Engineer: The binder covers a surface of the DUF5655 domain-containing protein made of a helical patch and neighbouring loops rich in arginine.

The target sequence is: MAEPADMMAAVTASMTDRTGRTLDEWVALVQGSGVDPLDQLAVRTWLRDVHGVKQNTQWAIADAAARAAGWERPSVAEYTDSQYTGKKAALRPIYDRVAELALSLGEDVHAEGRSTYVPFVRGRQFAAVQALAARVDLGLRFTAAPDSPLLSPAKAPGQSTHKLTLTSPDDVTPEVEALLRAAYEQNA

The starting design, a 66-residue minibinder with three helices, is: MKSLLEQASELEIRLRKSAARLFGKENGREFVSMYLPQFDIIKDPDEKLREFIENARELVKELESR

Here is the predicted structure of the unmutated complex.
């Protein structure tokens, strides 16, 4: 099983030629900078503003610097669990119902870890589930949207074209299932 | 003329395909899962798509060249 660092090595192989520094040298520079290496946005901003580092190289350096400081990437489950805490914990049953349905659509479906929503992916994202203060929004991506009163145009969560709102697990009706399946079929 | 969403969608497909080719099905999914969350800090949906498109073009070209 390849580790994240092994996969990153393929992307960073030309970093020295592009930037004049190896990944290890960049990590050391971040460590001496006074920027918190666990604050990956701050590290990327510093790399851009102080050293002119381009965005994908910023990403690679920030990831490596965070790992050197002891950060471990959360699992998909850990990312998801973090979203359904506090006042949003009561919304978890809605997410669970949608996730069960989305994952049942095909063996080619997986969820990914995000901070504020959960995308469901086959060839690309077809659905995304976002917990808000008192509701769950189900975002869907359509090339040709069904004519349904449940749908409203949307640009979020994720790369959605439409969304619908769920306030209880019972709102995941056969009509919602049909819409989710339609989005799945349009995103092979 | 392609919309921002259409451009982002094509790049997402290319990113996922090239990662799966280079790293295998499971590791490709992990690689993409490492990369994509960086864009979630951008609240404006159109700006999020523009940032993704700009960065993903560079990454996809690199992966496809291997």
């Amino acid at each position: 099983m390849a580790e994240p660092a092994d996969m990153m090595a393929a992307v960073t192989a030309s970093m020295t030629d592009r930037t004049g520094r190896t990944l290890d040298e960049w990590v050391a520079l971040v460590q001496g900078s006074g920027v918190d290496p666990l604050d990956q946005l701050a590290v990327r901003t510093w790399l851009r503003d102080v050293h002119g580092v381009k965005q994908n190289t910023q990403w690679a350096i920030a990831d490596a610097a965070a790992r050197a400081a002891g950060w471990e990437r959360p699992s998909v489950a850990e990312y998801t669990d973090s979203q359904y805490t506090g006042k949003k914990a009561a919304l978890r049953p809605i997410y669970d119902r949608v996730a069960e349905l989305a994952l049942s659509l095909g063996e080619d479906v997986h969820a990914e870890g995000r901070s504020t929503y959960v995308p469901f992916v086959r060839g690309r994202q077809f659905a995304a589930v976002q917990a808000l203060a008192a509701r769950v929004d189900l975002g869907l991506r359509f090339t040709a949207a069904p004519d349904s009163p449940l749908l409203s145009p949307a640009k979020a969560p994720g790369q959605s074209t439409h969304k619908l709102t769920l306030t209880s697990p019972d709102d995941v009706t056969p009509e919602v299932e049909a819409l989710l399946r339609a989005a799945y079929e349009q995103n092979a | 003329m392609k919309s921002l969403l259409e451009q982002a969608s094509e790049l997402e497909i290319r990113l996922r395909k090239s990662a799966a080719r280079l790293f295998g099905k499971e590791n490709g999914r992990e690689f993409v899962s490492m990369y994509l969350p960086q864009f979630d800090i951008i609240k404006d949906p159109d700006e999020k798509l523009r940032e993704f498109i700009e960065n993903a073009r560079e990454l996809v070209k690199e992966l496809e060249s291997r």

Analyst: Every structure and outcome here is a computed prediction, with no binding measurements behind it.

Engineer: Should I expect A8->L in the binder to boost binding?

Analyst: No, expect a large decline. In helix 1, alanine only grazes the target's Q159. Leucine rests against it, but binder L5 loses its own contact with Q159, and binder D40 loses its salt bridge to target R114. The added bulk may shift how the binder sits. The starting design stays as the baseline.

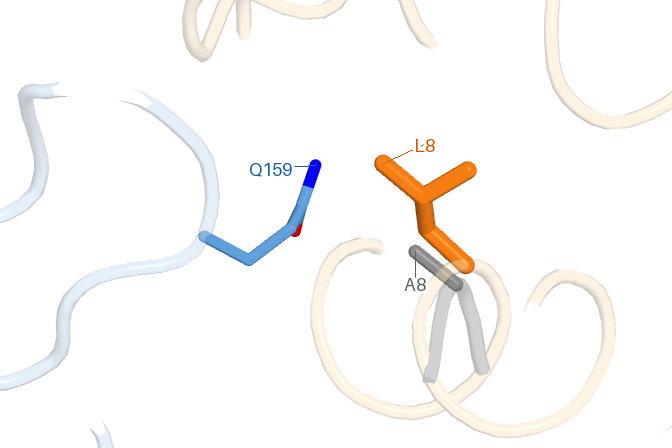
A8->L beside target Q159, with the old side chain in gray, the new one in orange and the target in blue. Only one of the repeated predictions is pictured each time, with dashes for its possible hydrogen bonds; the description keeps to bonds found in a majority of the models.

Engineer: R29->Q/P37->E: good idea or bad idea for binding?

Analyst: Good idea, predicted affinity rises. Both edits are in helix 2. Glutamine stays against target H110, though without arginine's hydrogen bond. Where proline simply leans on target R114, glutamate also forms a salt bridge with target R73 and a hydrogen bond with Y79. Binder S33 gains hydrogen bonds to both arginines too. An acid plausibly suits this positive patch, but neither edit is tested alone. This mutant becomes the baseline.

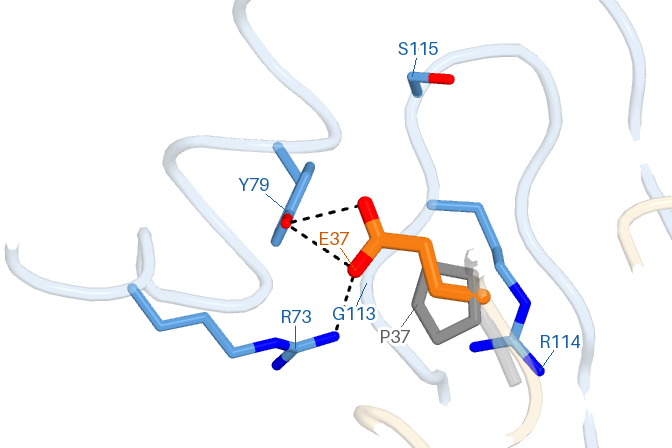
P37->E with target R73, Y79 and R114.

Engineer: Does the S33->I/P45->S mutant outperform the baseline at binding?

Analyst: No, it is predicted to underperform badly. Isoleucine keeps serine's contact with target E112 but has no hydroxyl to bond with R73 and R114. In helix 3, the new serine gives up proline's contact with target K155. Binder E12 also loses its hold on target R124 and the Q125 backbone. Either edit, or both, could be responsible.

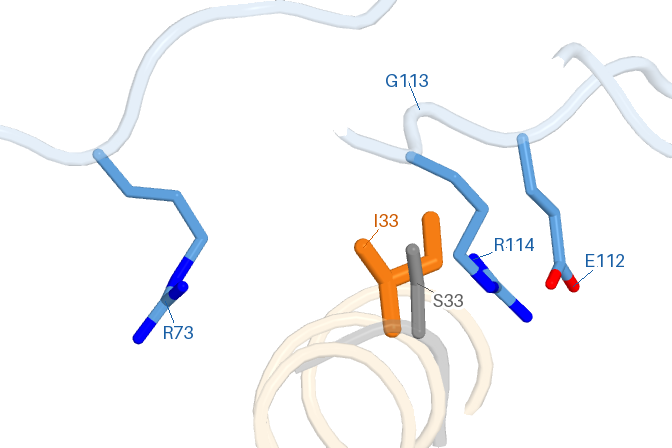
S33->I with target R73, E112 and R114.

Engineer: Should I expect Y35->I to strengthen binding?

Analyst: No, expect no real change. This helix 2 tyrosine hydrogen-bonds to target N56 and lies against both N56 and W59. Isoleucine keeps only the W59 contact, while binder N55 picks up contacts with target N56. A hydrophobic side chain beside the tryptophan may be enough. The edit is not carried forward.

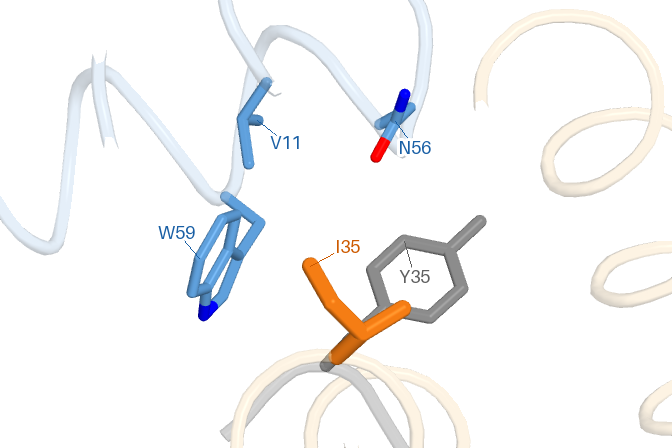
Y35->I with target V11, N56 and W59.

Engineer: Is F31->W a good or bad idea for binding?

Analyst: Neither, really. Modelled binding holds steady. From helix 2, phenylalanine nestles against the target's hydrophobic M7, V11 and W59. Tryptophan does the same and adds a hydrogen bond to the M7 backbone, while binder E30 loses its salt bridge to target R73. The patch seems to accept either ring, and the baseline keeps phenylalanine.

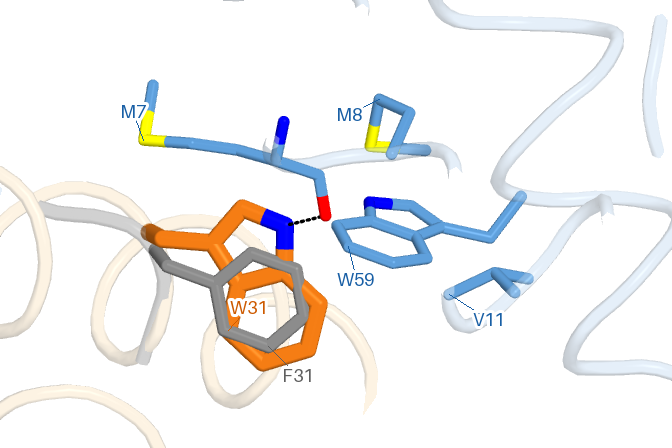
F31->W with target M7, V11 and W59.

Engineer: Does E58->N/L59->R bind better than the baseline?

Analyst: No, the prediction is far worse. In the baseline's helix 3, E58 only skims target R18 and N56, and L59 sits against target V11. The mutant cannot be placed reliably on the target, so there are no new contacts to interpret. Removing an acid near an arginine and putting a charge beside a valine could both hurt, but that is conjecture.

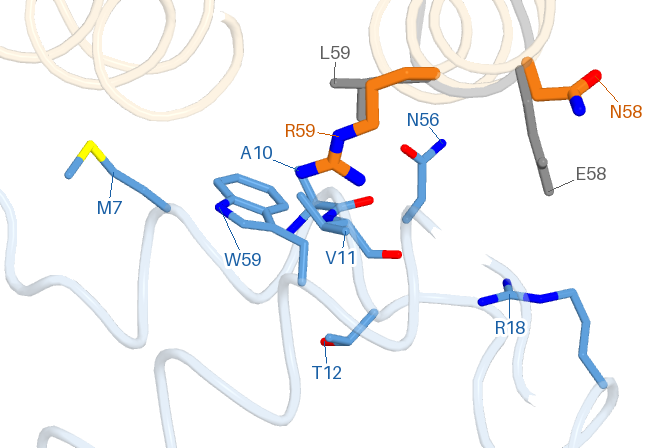
E58->N/L59->R laid onto the earlier design's pose, with target V11, R18 and N56.

Engineer: Should I expect a boost from F52->Y?

Analyst: No, expect about the same binding. Either ring at this helix 3 position hardly reaches target Q159, so the added hydroxyl has no evident partner. Elsewhere, binder Q38 gains a hydrogen bond to target Q55, and binder I41 loses its contacts with target G158. The baseline stands.

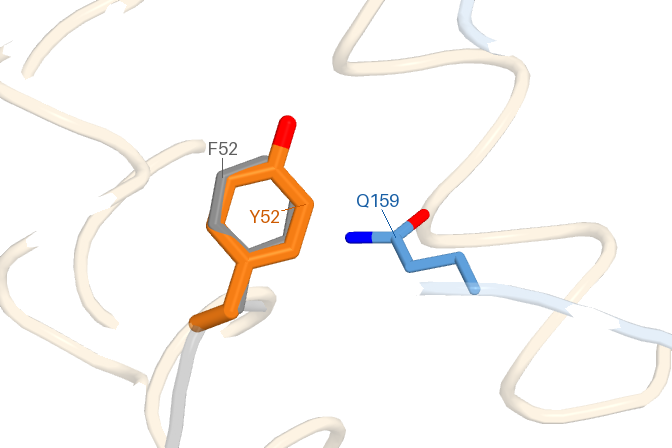
F52->Y with target Q159.

Engineer: What about F23->Y, good idea or bad?

Analyst: Neither, as predicted affinity holds level. This helix 1 ring lies against target M7 in both forms, and tyrosine adds a hydrogen bond to that residue's backbone. Such a bond may only repay the cost of taking the polar groups out of water. Phenylalanine stays.

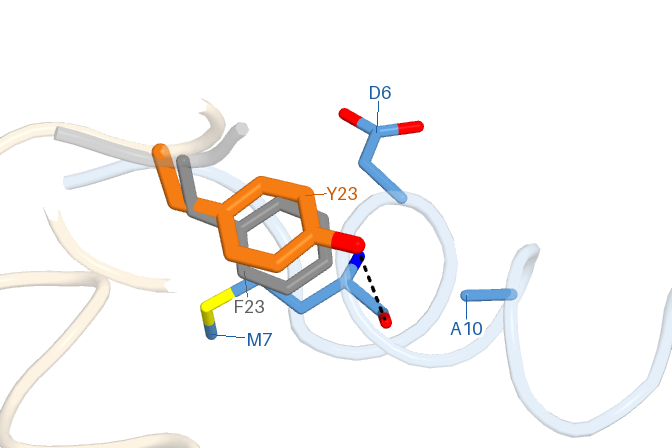
F23->Y with target D6, M7 and A10.

Engineer: Does the I42->A mutant outperform the baseline?

Analyst: No, they are predicted to perform alike. Isoleucine, in the loop after helix 2, touches target T116, Y117, Q130 and P157, whereas alanine makes no lasting contact. Binder K48 gains a hydrogen bond to target Y117, which might compensate, but the contacts don't fully explain why the loss costs so little. The edit is left behind.

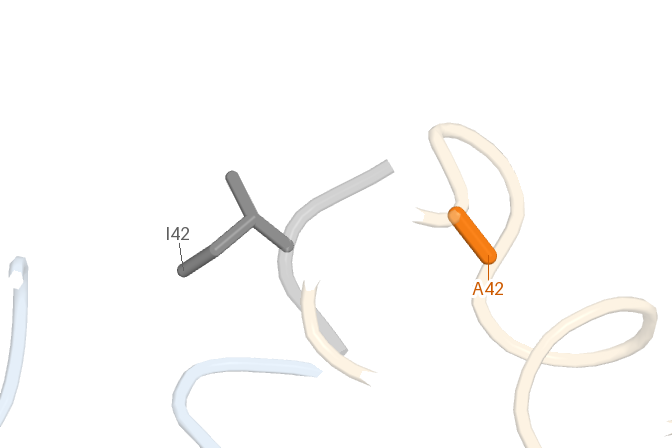
I42->A with the old binder laid onto the new pose and no target residue near enough to draw.

Engineer: Should I expect I41->G to improve binding?

Analyst: No, expect little change. In the same loop, isoleucine lies along target A156, G158 and Q159, and its backbone hydrogen-bonds to that of G158. Glycine holds none of these, but binder K48 now bonds to the G158 backbone. This region may have more than one workable arrangement. The baseline keeps isoleucine.

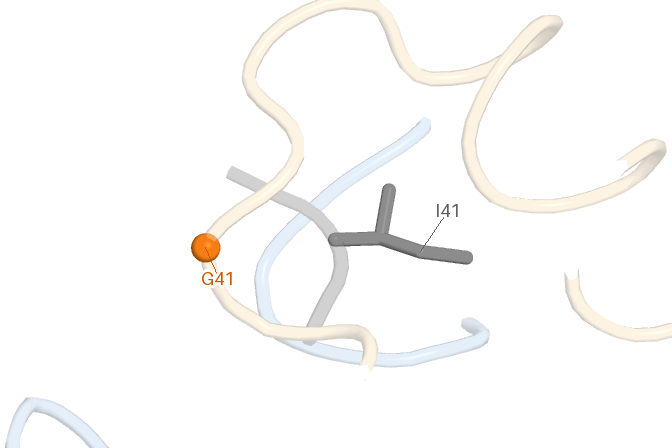
I41->G with the old binder laid onto the new pose and no target residue within drawing range.

Engineer: E30->Q: good idea or bad idea for binding?

Analyst: Neither, really. Computed binding stays about level. Neutralizing this helix 2 glutamate removes its salt bridge to target R73, and glutamine just brushes target P4 and M7. The bridge seems dispensable, perhaps because binder E37 already pairs with that arginine. The baseline is unchanged.

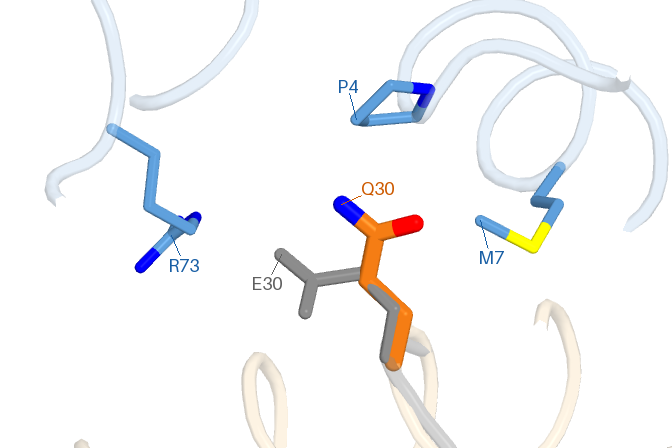
E30->Q with target P4, M7 and R73.

Engineer: Does the N27->Y mutant beat the baseline at binding?

Analyst: No, they come out alike in the prediction. Early in helix 2, asparagine touches target M1 and A2 and hydrogen-bonds to the A2 backbone. Tyrosine exchanges that bond for contact with target M7. It looks like an even trade, and asparagine stays.

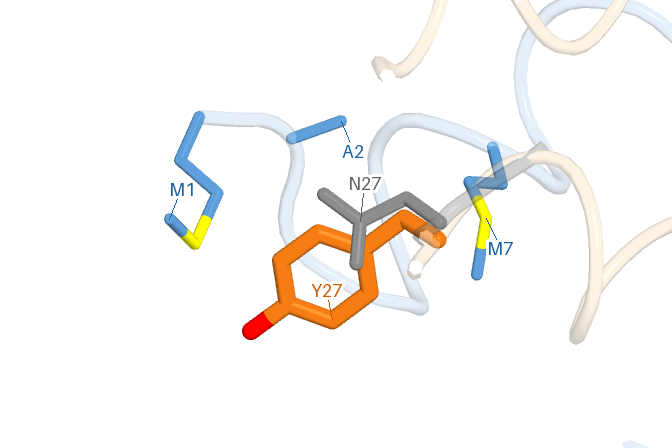
N27->Y with target M1, A2 and M7.

Engineer: Should I expect R16->W to boost binding?

Analyst: No, expect a steep decline. This helix 1 arginine forms a salt bridge with target E112 and rests on V121. Tryptophan touches more of the target, spanning H110, E112, V121 and G123 and bonding to the G123 backbone, but it cannot pair charges. Binder E12 also loses its hydrogen bond to the backbone of target Q125. Broader contact apparently cannot make up for disrupting these polar interactions.

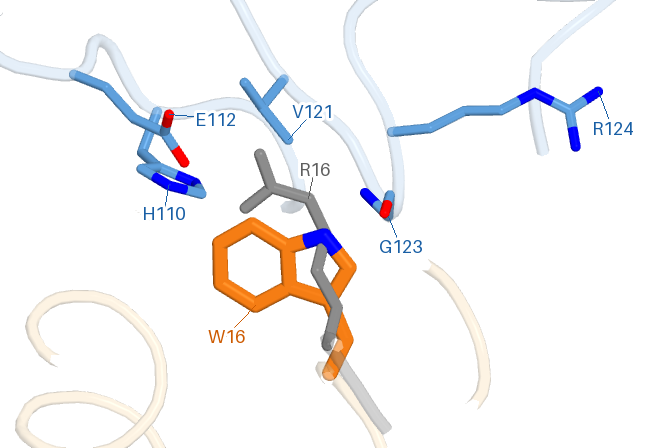
R16->W with target H110, E112, V121 and G123.

Engineer: Is S9->G a good or bad idea for binding?

Analyst: Good idea, modelled affinity rises. Serine in helix 1 hydrogen-bonds to target R124, while glycine only grazes R124, R141 and Q159. Elsewhere, binder S33 gains a backbone hydrogen bond with target R114, and binder Q38 bonds to target Q55. Both also appear with F52->Y without benefit, so the contacts don't settle the cause. Removing the side chain may let the helix sit more comfortably. This mutant is the new baseline.

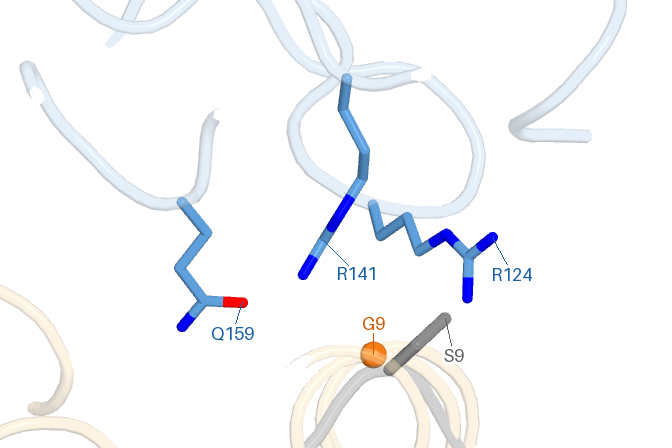
S9->G with target R124, R141 and Q159.

Engineer: Does the E12->F mutant outperform that baseline?

Analyst: No, it is predicted to underperform by a wide margin. From helix 1, glutamate forms a salt bridge with target R141, hydrogen-bonds to the Q125 backbone and lies against R124. Phenylalanine replaces all this with a contact to target Q159, and binder D40 loses its hydrogen bond to target Y117. The site likely needs a carboxylate's charge and hydrogen bonding, which a nonpolar ring cannot supply.

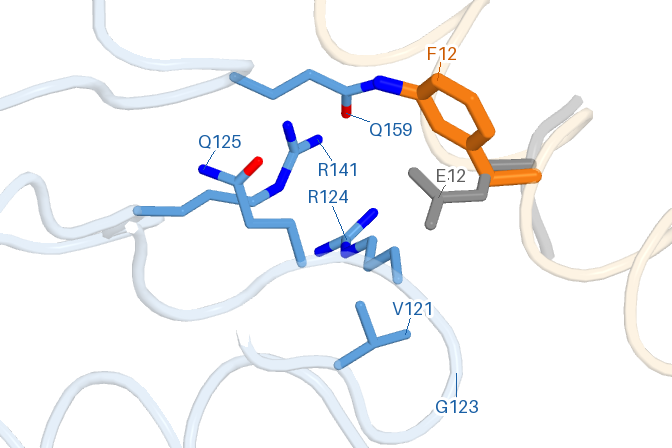
E12->F with target R124, Q125, R141 and Q159.

Engineer: Should I expect A8->H to help binding?

Analyst: No, expect a decline. Histidine presses against target Q159, which alanine scarcely reaches. Binder L49 loses its contact with that glutamine, and binder I42 parts from target Y117. As with leucine here, a larger side chain seems to gain its contact at the expense of others. Alanine stays.

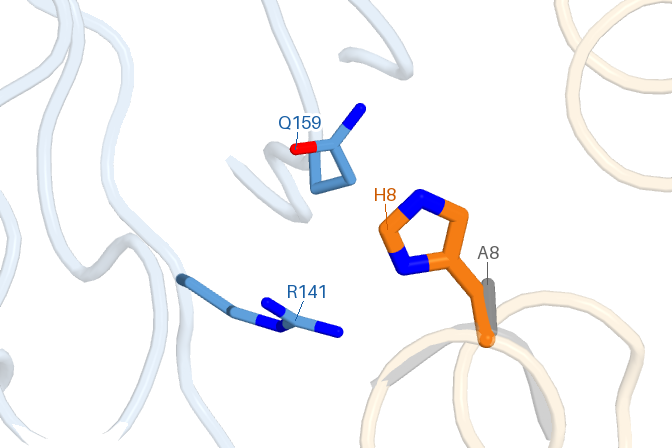
A8->H with target R141 and Q159.

Engineer: Which design is best overall?

Analyst: The one carrying S9->G/R29->Q/P37->E. It is predicted to bind far better than the starting design, and its interface is modelled with confidence.

Its sequence is: MKSLLEQAGELEIRLRKSAARLFGKENGQEFVSMYLEQFDIIKDPDEKLREFIENARELVKELESR

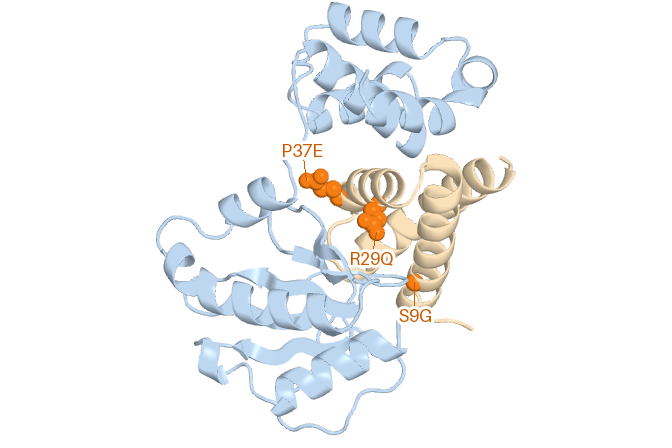
The whole final complex, with the target in pale blue, the binder in pale orange and the side chains that differ from the start as orange spheres.

Engineer: What does this target want from a binder?

Analyst: The predictions favor matched charges and hydrogen bonds along the target's loops and strands. The clearest cases are glutamate at binder position 12, facing target R141 and the Q125 backbone, and arginine at 16, facing target E112. They also favor glutamate at 37 and serine at 33 beside target R73 and R114, though that evidence comes from paired edits.

On the helical patch of target M7, V11 and W59, the favored design offers aromatic rings at binder positions 23 and 31, tyrosine at 35, where isoleucine does about as well, and leucine at 59. Extra hydrogen bonds from 23 or 31 bring no predicted gain. Binder positions 27, 30, 41, 42 and 52 each tolerate the single edit tried.

The predictions also favor small residues where helix 1 passes target Q159, with alanine at 8 and glycine at 9. They argue against bulk at 8, against aromatic rings in place of the charges at 12 and 16, and against the pairs S33->I/P45->S and E58->N/L59->R.